Scientist: How does a helical minibinder grip a surface that mixes greasy side chains with exposed backbone and charged groups? That is the problem on the DIX domain of Axin-like protein 1 from Caenorhabditis briggsae.

The target is: EIQKLTVELRYENDVPMVAKISANQSVTLRYFRHLFGLHYSDNCRFFFKSTCEDGSAHYQWTLLFQDDDILPVFQNRITAICRMCP

The starting binder is: SSELEALLDLGDPSDLETLRRAERALERLAERGDARAARATIEFLVELVERHGVAAGQVEEARAILFRAFRAARRIPGVDEEDLRRLNSVIAEL

Here is the predicted structure of the unmutated complex.
């Protein structure tokens, strides 16, 4: 039985989109876009819940924008918020 | 509407083309704001995926199509949040 990783994407104040995928490899931003059927023409910035490295908070939001970026896993989930750019 | 009836006439419920036609229908309904037709299309998609699933080799493409359908439906005023949650639930289990 393969362990599943939960990947979540929400737009502000909306019902989140959730996918469960195999947890055997790192997830890139390119794959994340494919997973949710996202187009680059959407002027959206992605913030990912991640470990706060200096310990000043329980977590932090990390902006990632390059397709080869590896997405952080926090508490066994990849948690993303999409914010539309002005 | 004739768009929904065309979708219901499709033979193989788990076929990717069926999913693409439903997604395109929701995009058109989003332009018109037709919440009643959107609800019927969402219910069709939920039943299709719950009863028939998706072929193992097509899961990623089906998921992407269904998430685009979800986002189109969300743009339609009057679409029930519970219907959207049901759709998201079946997508998550693919």
């Amino acid at each position: 039985e393969i362990q599943k990783l939960t990947v979540e994407l929400r737009y502000e104040n909306d019902v989140p989109m959730v996918a469960k995928i195999s947890a055997n490899q790192s997830v890139t931003l390119r794959y994340f876009r494919h997973l949710f059927g996202l187009h680059y023409s959407d002027n959206c910035r992605f913030f990912f819940k991640s470990t706060c490295e200096d310990g000043s908070a329980h977590y932090q939001w990390t902006l990632l924008f390059q397709d080869d970026d590896i997405l952080p896993v926090f508490q066994n989930r990849i948690t993303a918020i999409c914010r539309m750019c002005p | 509407s004739s768009e929904l009836e065309a979708l219901l006439d499709l033979g193989d419920p788990s076929d990717l083309e069926t999913l693409r036609r439903a997604e395109r229908a929701l995009e058109r309904l989003a332009e018109r704001g037709d919440a009643r037709a959107a609800r019927a299309t969402i219910e069709f998609l939920v039943e299709l995926v719950e009863r028939h699933g998706v072929a193992a080799g097509q899961v990623e493409e089906a998921r992407a199509i269904l998430f685009r359908a979800f986002r189109a439906a969300r743009r339609i005023p009057g679409v029930d949040e519970e219907d959207l949650r049901r759709l998201n639930s079946v997508i998550a289990e693919l």

Colleague: The binder's fourth and fifth helices face a target strand, M17 to K20, a helix bearing Y31, H34, L35 and F36, and the neighboring loops. Every structure and outcome here is a computed view of that interface, not a laboratory measurement.

Scientist: We begin with binder N88→E. This fifth-helix asparagine hydrogen-bonds to the backbone of target P16 and V18 and rests against M17. What happens?

Colleague: The modelled interface deteriorates sharply, with no reliable placement for the binder. An amide can both donate and accept hydrogen bonds, whereas glutamate only accepts, so it probably suits this backbone poorly. The start remains the running best.

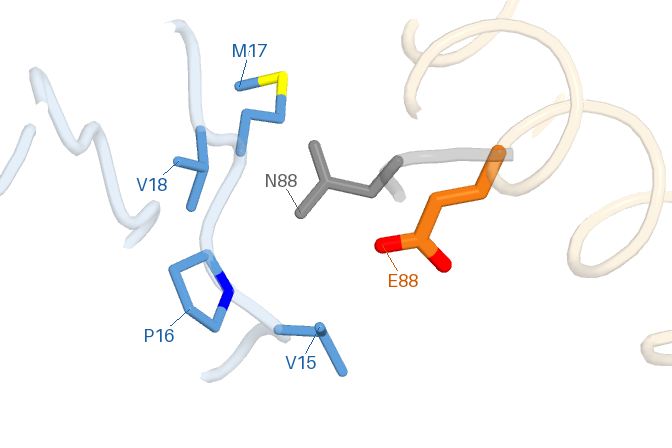
Binder N88→E beside target P16, M17 and V18, with the old side chain gray, the new one orange and target residues blue. The close-ups each come from a single predicted structure, whose polar contacts are dashed; the text goes by what most predictions agree on, which may be fewer bonds.

Scientist: What about binder R71→V, R74→M and A92→W? R71 touches target Y11 and M17 and hydrogen-bonds to the F36 and G37 backbone, R74 forms a salt bridge with target D14, and A92 grazes target V18 and K20.

Colleague: That ranks far lower and is dropped. The binding arrangement becomes uncertain. Losing R71's backbone bonds may matter, but this round cannot separate the substitutions.

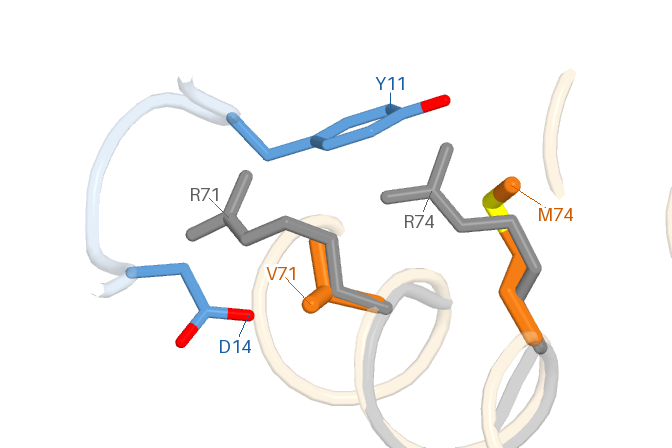
Binder R71→V and R74→M with target Y11 and D14, the old binder overlaid on the new pose.

Scientist: Next come binder R63→Y, F70→M and R74→M, all on the fourth helix. R63 leans on target L35, F70 covers target V15 and M17, and R74 pairs with target D14.

Colleague: The modelled interface improves, making this the running best. Y63 contacts target A19 and L35 and hydrogen-bonds to the K20 backbone. Both methionines keep their predecessors' neighbors, though the salt bridge goes. Tyrosine's link to the strand is a plausible cause, but it is not isolated.

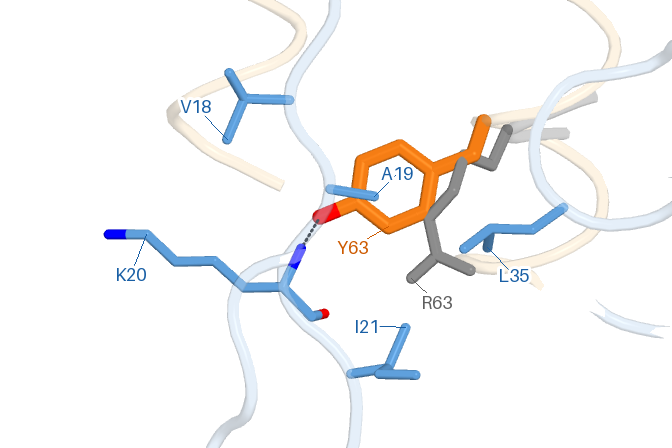
Binder R63→Y among target A19, K20 and L35.

Scientist: On that design, how do binder A64→N, F67→W and M74→E fare? A64 shares a backbone hydrogen bond with target L35, F67 nestles among target M17, V18, A19 and F36, and M74 touches target D14.

Colleague: They are expected to hurt badly, and no dependable complex emerges. Tryptophan may crowd the phenylalanine's site, and glutamate may repel D14. None is kept.

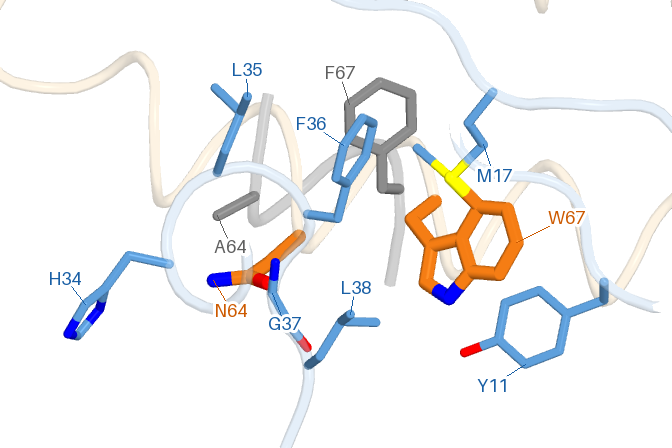
Binder F67→W and A64→N near target M17, L35 and F36.

Scientist: Suppose the binder takes Y63→M, F67→Y and R71→M. Y63 spans target A19, K20 and L35, F67 sits between target strand and helix, and R71 bonds to the target's F36 and G37 backbone.

Colleague: The modelled interaction gets much weaker, so the running best stands. The binder finds no settled position, perhaps because methionines cannot replace those hydrogen bonds, or because tyrosine brings a hydroxyl into a nonpolar site.

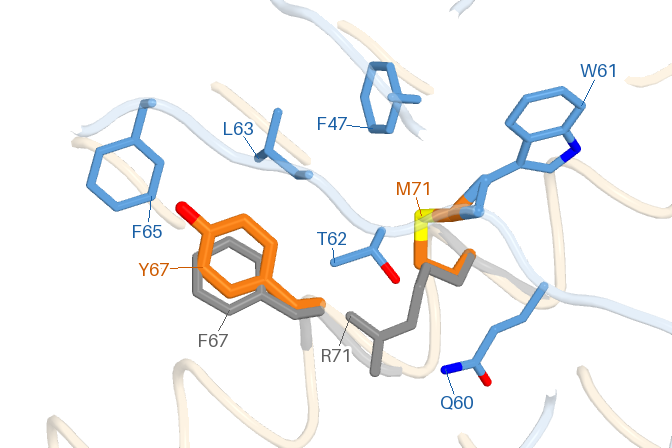
Binder R71→M and F67→Y with target F47, W61 and F65, the old binder overlaid on the new pose.

Scientist: And binder M74→R alone, restoring arginine where methionine touches target D14?

Colleague: It ranks about the same, so M74 stays. Arginine only brushes target D14 and V15, without a salt bridge. Binder E61 gains a hydrogen bond to target H34, while binder M70 loses target V15 and binder N88 loses its bond to target P16. These shifts may offset one another.

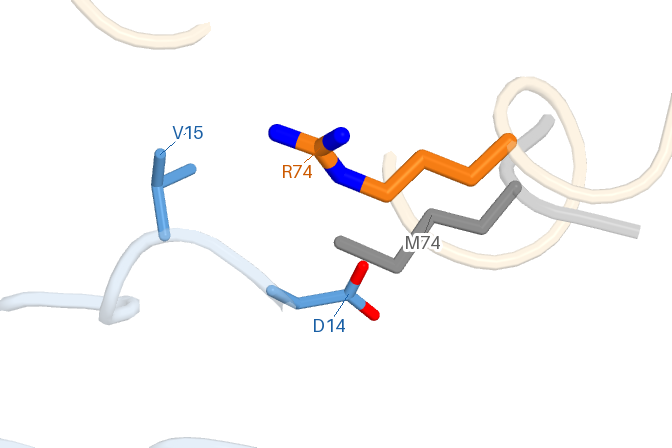
Binder M74→R beside target D14 and V15.

Scientist: Consider binder E60→M, F67→Y and M74→E. E60 touches and hydrogen-bonds to target Y31, F67 occupies the patch around target M17 and F36, and M74 meets target D14.

Colleague: The design ranks far lower and is set aside. With no trustworthy geometry, the lost bond, the added hydroxyl and an acid facing an acid all remain possible causes.

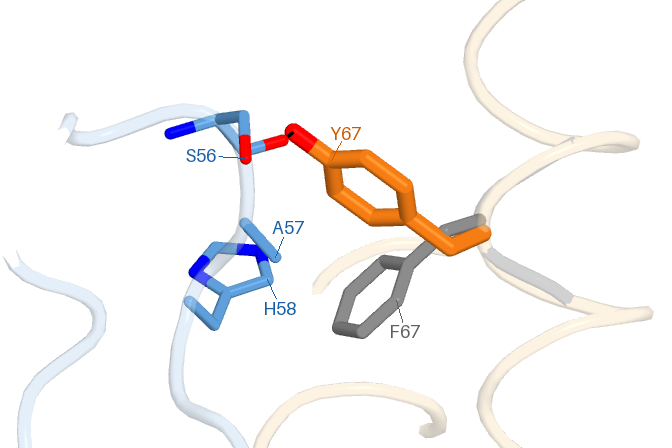
Binder F67→Y with target S56, A57 and H58, the old binder overlaid on the new pose.

Scientist: What follows from binder Y63→E, R68→N and N88→V? In the running best, Y63 bonds to the target's K20 backbone, R68 lies against target G37, and N88 bonds to the target's P16 backbone.

Colleague: The modelled interface deteriorates severely, and these are discarded. Docking becomes uncertain. Valine's side chain cannot hydrogen-bond, and glutamate lacks tyrosine's ring and donor, so the hold along the strand may suffer.

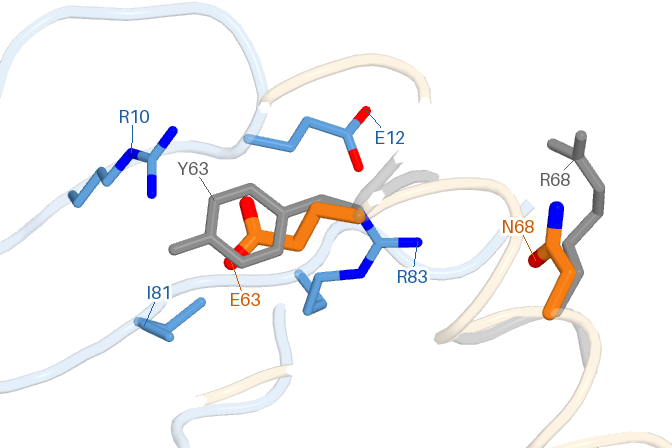
Binder Y63→E and R68→N with target R10, E12, I81 and R83, the old binder overlaid on the new pose.

Scientist: Now take binder A64→Y, R71→W and N88→L. Each old residue bonds to target backbone: A64 at L35, R71 at F36 and G37, and N88 at P16.

Colleague: This ranks lower and is not kept, although the binder stays docked. Y64 touches target H34 and G37. W71 contacts target Y11, M17 and L38, keeping the F36 bond but not the G37 bond. L88 meets target M17 without a hydrogen bond. Nonpolar contact seems not to repay the lost backbone bonds, though neighboring contacts also shift.

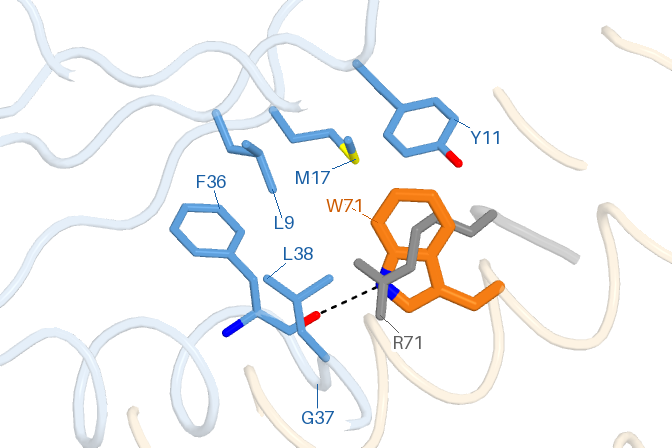
Binder R71→W among target Y11, M17, F36, G37 and L38.

Scientist: How about binder Y63→V, F67→L and M70→W? Y63 reaches target A19, K20 and L35, F67 lies between the target strand and F36, and M70 covers target V15 and M17.

Colleague: Together they are expected to hurt greatly, leaving the running best unchanged. No convincing complex forms. Smaller side chains at 63 and 67 may leave gaps, while tryptophan may be too bulky at 70.

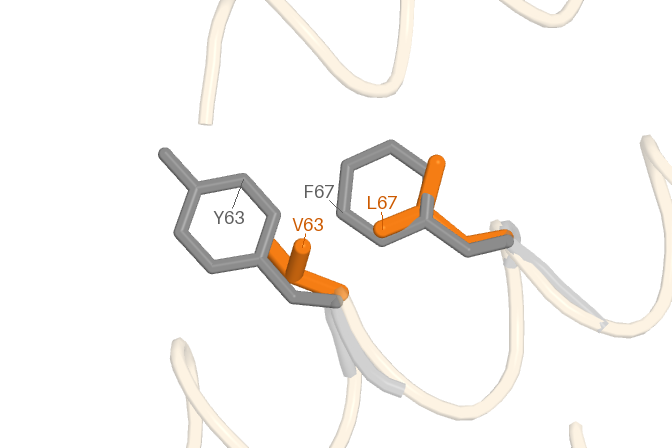
Binder F67→L and Y63→V, the old binder overlaid on the new pose, with no target residue near enough to draw.

Scientist: What does binder R71→L do by itself? The arginine lies along target Y11 and M17 and bonds to the F36 and G37 backbone.

Colleague: The modelled interaction gets far weaker, and the binder has no clear placement, so R71 stays. Leucine offers a greasy surface but lacks arginine's reach and donors. Those probably matter, which fits tryptophan retaining both a backbone bond and a docked arrangement.

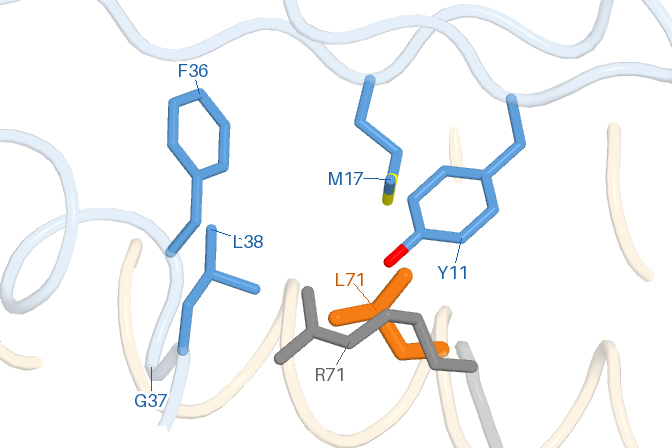
Binder R71→L near target Y11, M17, F36 and G37.

Scientist: Another round combines binder A64→L, F67→I and N88→E. A64 and N88 bond to the backbone of target L35 and P16 respectively, and F67 contacts the target strand and F36.

Colleague: It ranks far lower, lacks a reliable arrangement and is dropped. N88→E is damaging alone in the starting design and could suffice here, so we learn little about the others.

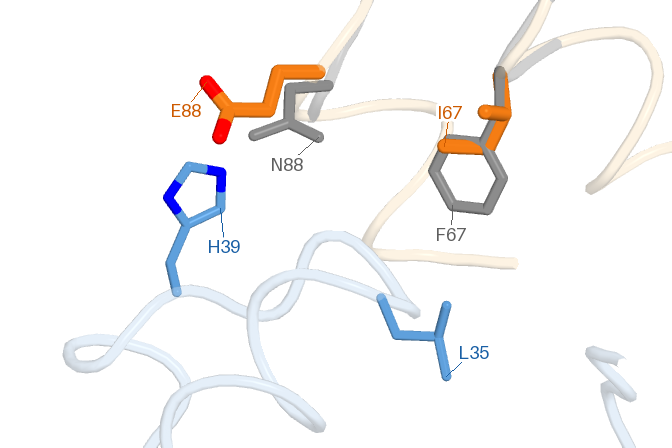
Binder F67→I and N88→E with target L35 and H39, the old binder overlaid on the new pose.

Scientist: And binder A64→T, R68→T and M70→Y? A64 bonds to target L35, R68 touches target G37, and M70 rests on target V15 and M17.

Colleague: The modelled interface deteriorates greatly, so none carries forward. There are no dependable contacts to explain why. Threonine branches close to the backbone, and one possibility is that it unsettles the fourth helix.

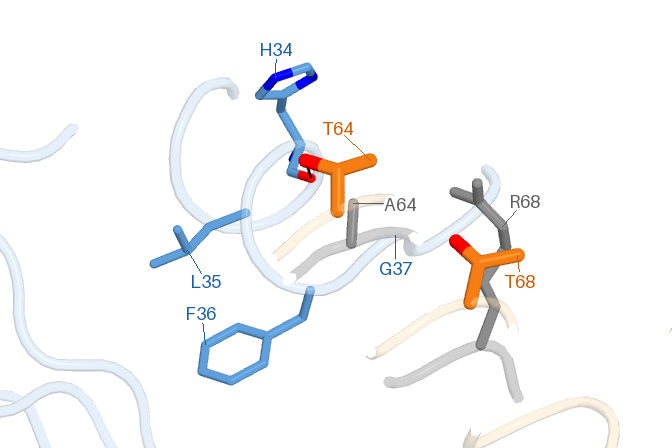
Binder A64→T and R68→T beside target H34, L35, F36 and G37.

Scientist: What of binder E61→S, Y63→I and E93→S? E61 skims target H34, Y63 engages target A19, K20 and L35, and E93 has no consistent partner.

Colleague: The ranking is essentially unchanged, and the running best stays. Neither serine holds the target, and I63 only grazes target L35. Binder E60 loses target Y31 and binder M70 loses target V15, but binder M74 gains target V15 and M17, and binder N88 also gains M17. That may compensate, and it suggests tyrosine is dispensable.

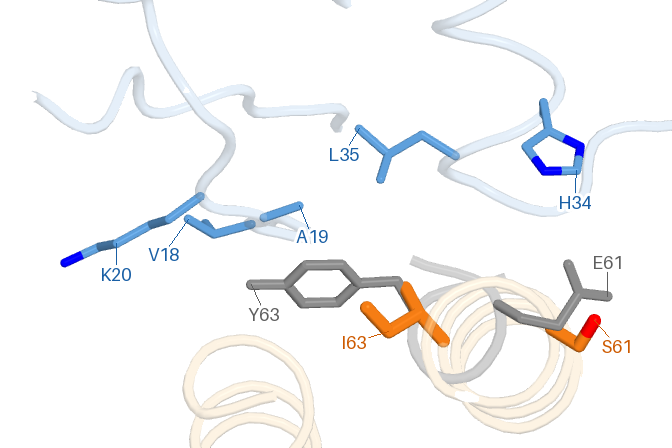
Binder Y63→I and E61→S near target A19, K20, H34 and L35.

Scientist: Then there is binder A92→I, on the fifth helix. The alanine has no lasting target contact in the running best.

Colleague: The modelled interaction gets stronger, and this becomes the running best. I92 reaches target V18 and K20. Binder N88 moves its backbone bond from target P16 to V18 and settles against M17 and V18, while binder M70 loses target V15. Isoleucine likely fills space that alanine cannot, meeting valine and the hydrocarbon stem of lysine.

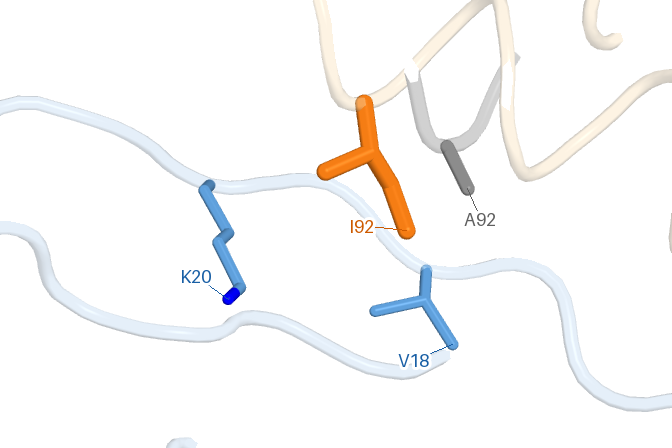
Binder A92→I beside target V18 and K20.

Scientist: With I92 in place, what about binder Y63→K, M70→F and M74→R? Y63 now touches target L35 and bonds to the K20 backbone, M70 contacts target M17, and M74 contacts target D14 and V15.

Colleague: The design ranks higher and takes over as the running best. K63 keeps the backbone bond, F70 covers target V15 and M17, and R74 forms a salt bridge with target D14. Broader coverage and charge pairing may both contribute. Since M74→R alone makes little difference earlier, any benefit from it may depend on its neighbors.

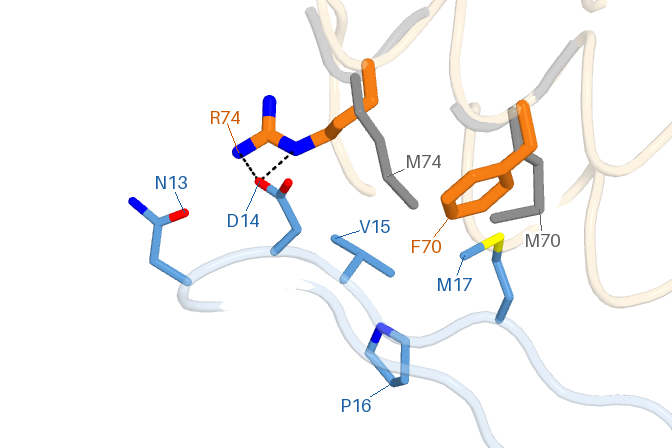
Binder M74→R and M70→F near target D14, V15 and M17.

Scientist: From there, how do binder R68→L, E81→L and N88→V fare? R68 touches target G37 and H39, E81 meets target V15, and N88 lies against target M17 and V18, bonding to the latter's backbone.

Colleague: They are expected to hurt severely and are not kept. The binder's position becomes uncertain. Losing the asparagine's backbone bond would fit earlier rounds, though either leucine could contribute.

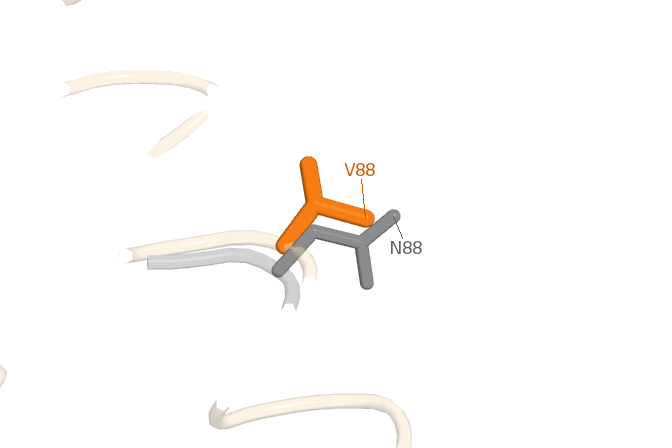
Binder N88→V, the old binder overlaid on the new pose, with no target residue near enough to draw.

Scientist: Which design ranks highest overall?

Colleague: The running best at this point: SSELEALLDLGDPSDLETLRRAERALERLAERGDARAARATIEFLVELVERHGVAAGQVEEAKAILFRAFRAARRIPGVDEEDLRRLNSVIIEL

It ranks far higher than the start, with a confidently predicted interface. Because binder positions 70 and 74 return to their original residues, the net substitutions are just R63→K and A92→I.

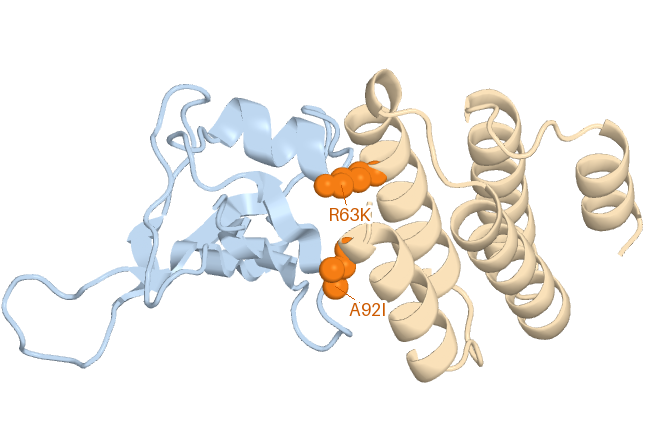
The whole final complex, target pale blue and binder pale orange, with side chains that differ from the start as orange spheres.

Scientist: So what does this target want from a binder?

Colleague: The predictions favor a nonpolar center flanked by hydrogen bonds to target backbone. The clearest evidence supports a long donor, arginine, at binder 71 for target F36 and G37, an amide at binder 88 for the target strand, and isoleucine at binder 92 against target V18 and K20.

Binder F67 and F70 form the center around target M17, with methionine also tolerated at 70. Every design replacing F67 ranks far lower, though always alongside other substitutions. At the rim, the favored design pairs binder R74 with target D14, binder E60 with target Y31, and binder R68 with target G37 and H39. Binder 63 is more permissive, with lysine or tyrosine reaching the target's K20 backbone.

The predictions argue against an acid at binder 88 and, less directly, at 74. They also disfavor trading the hydrogen-bonding side chains at binder 71 and 88 for purely greasy ones.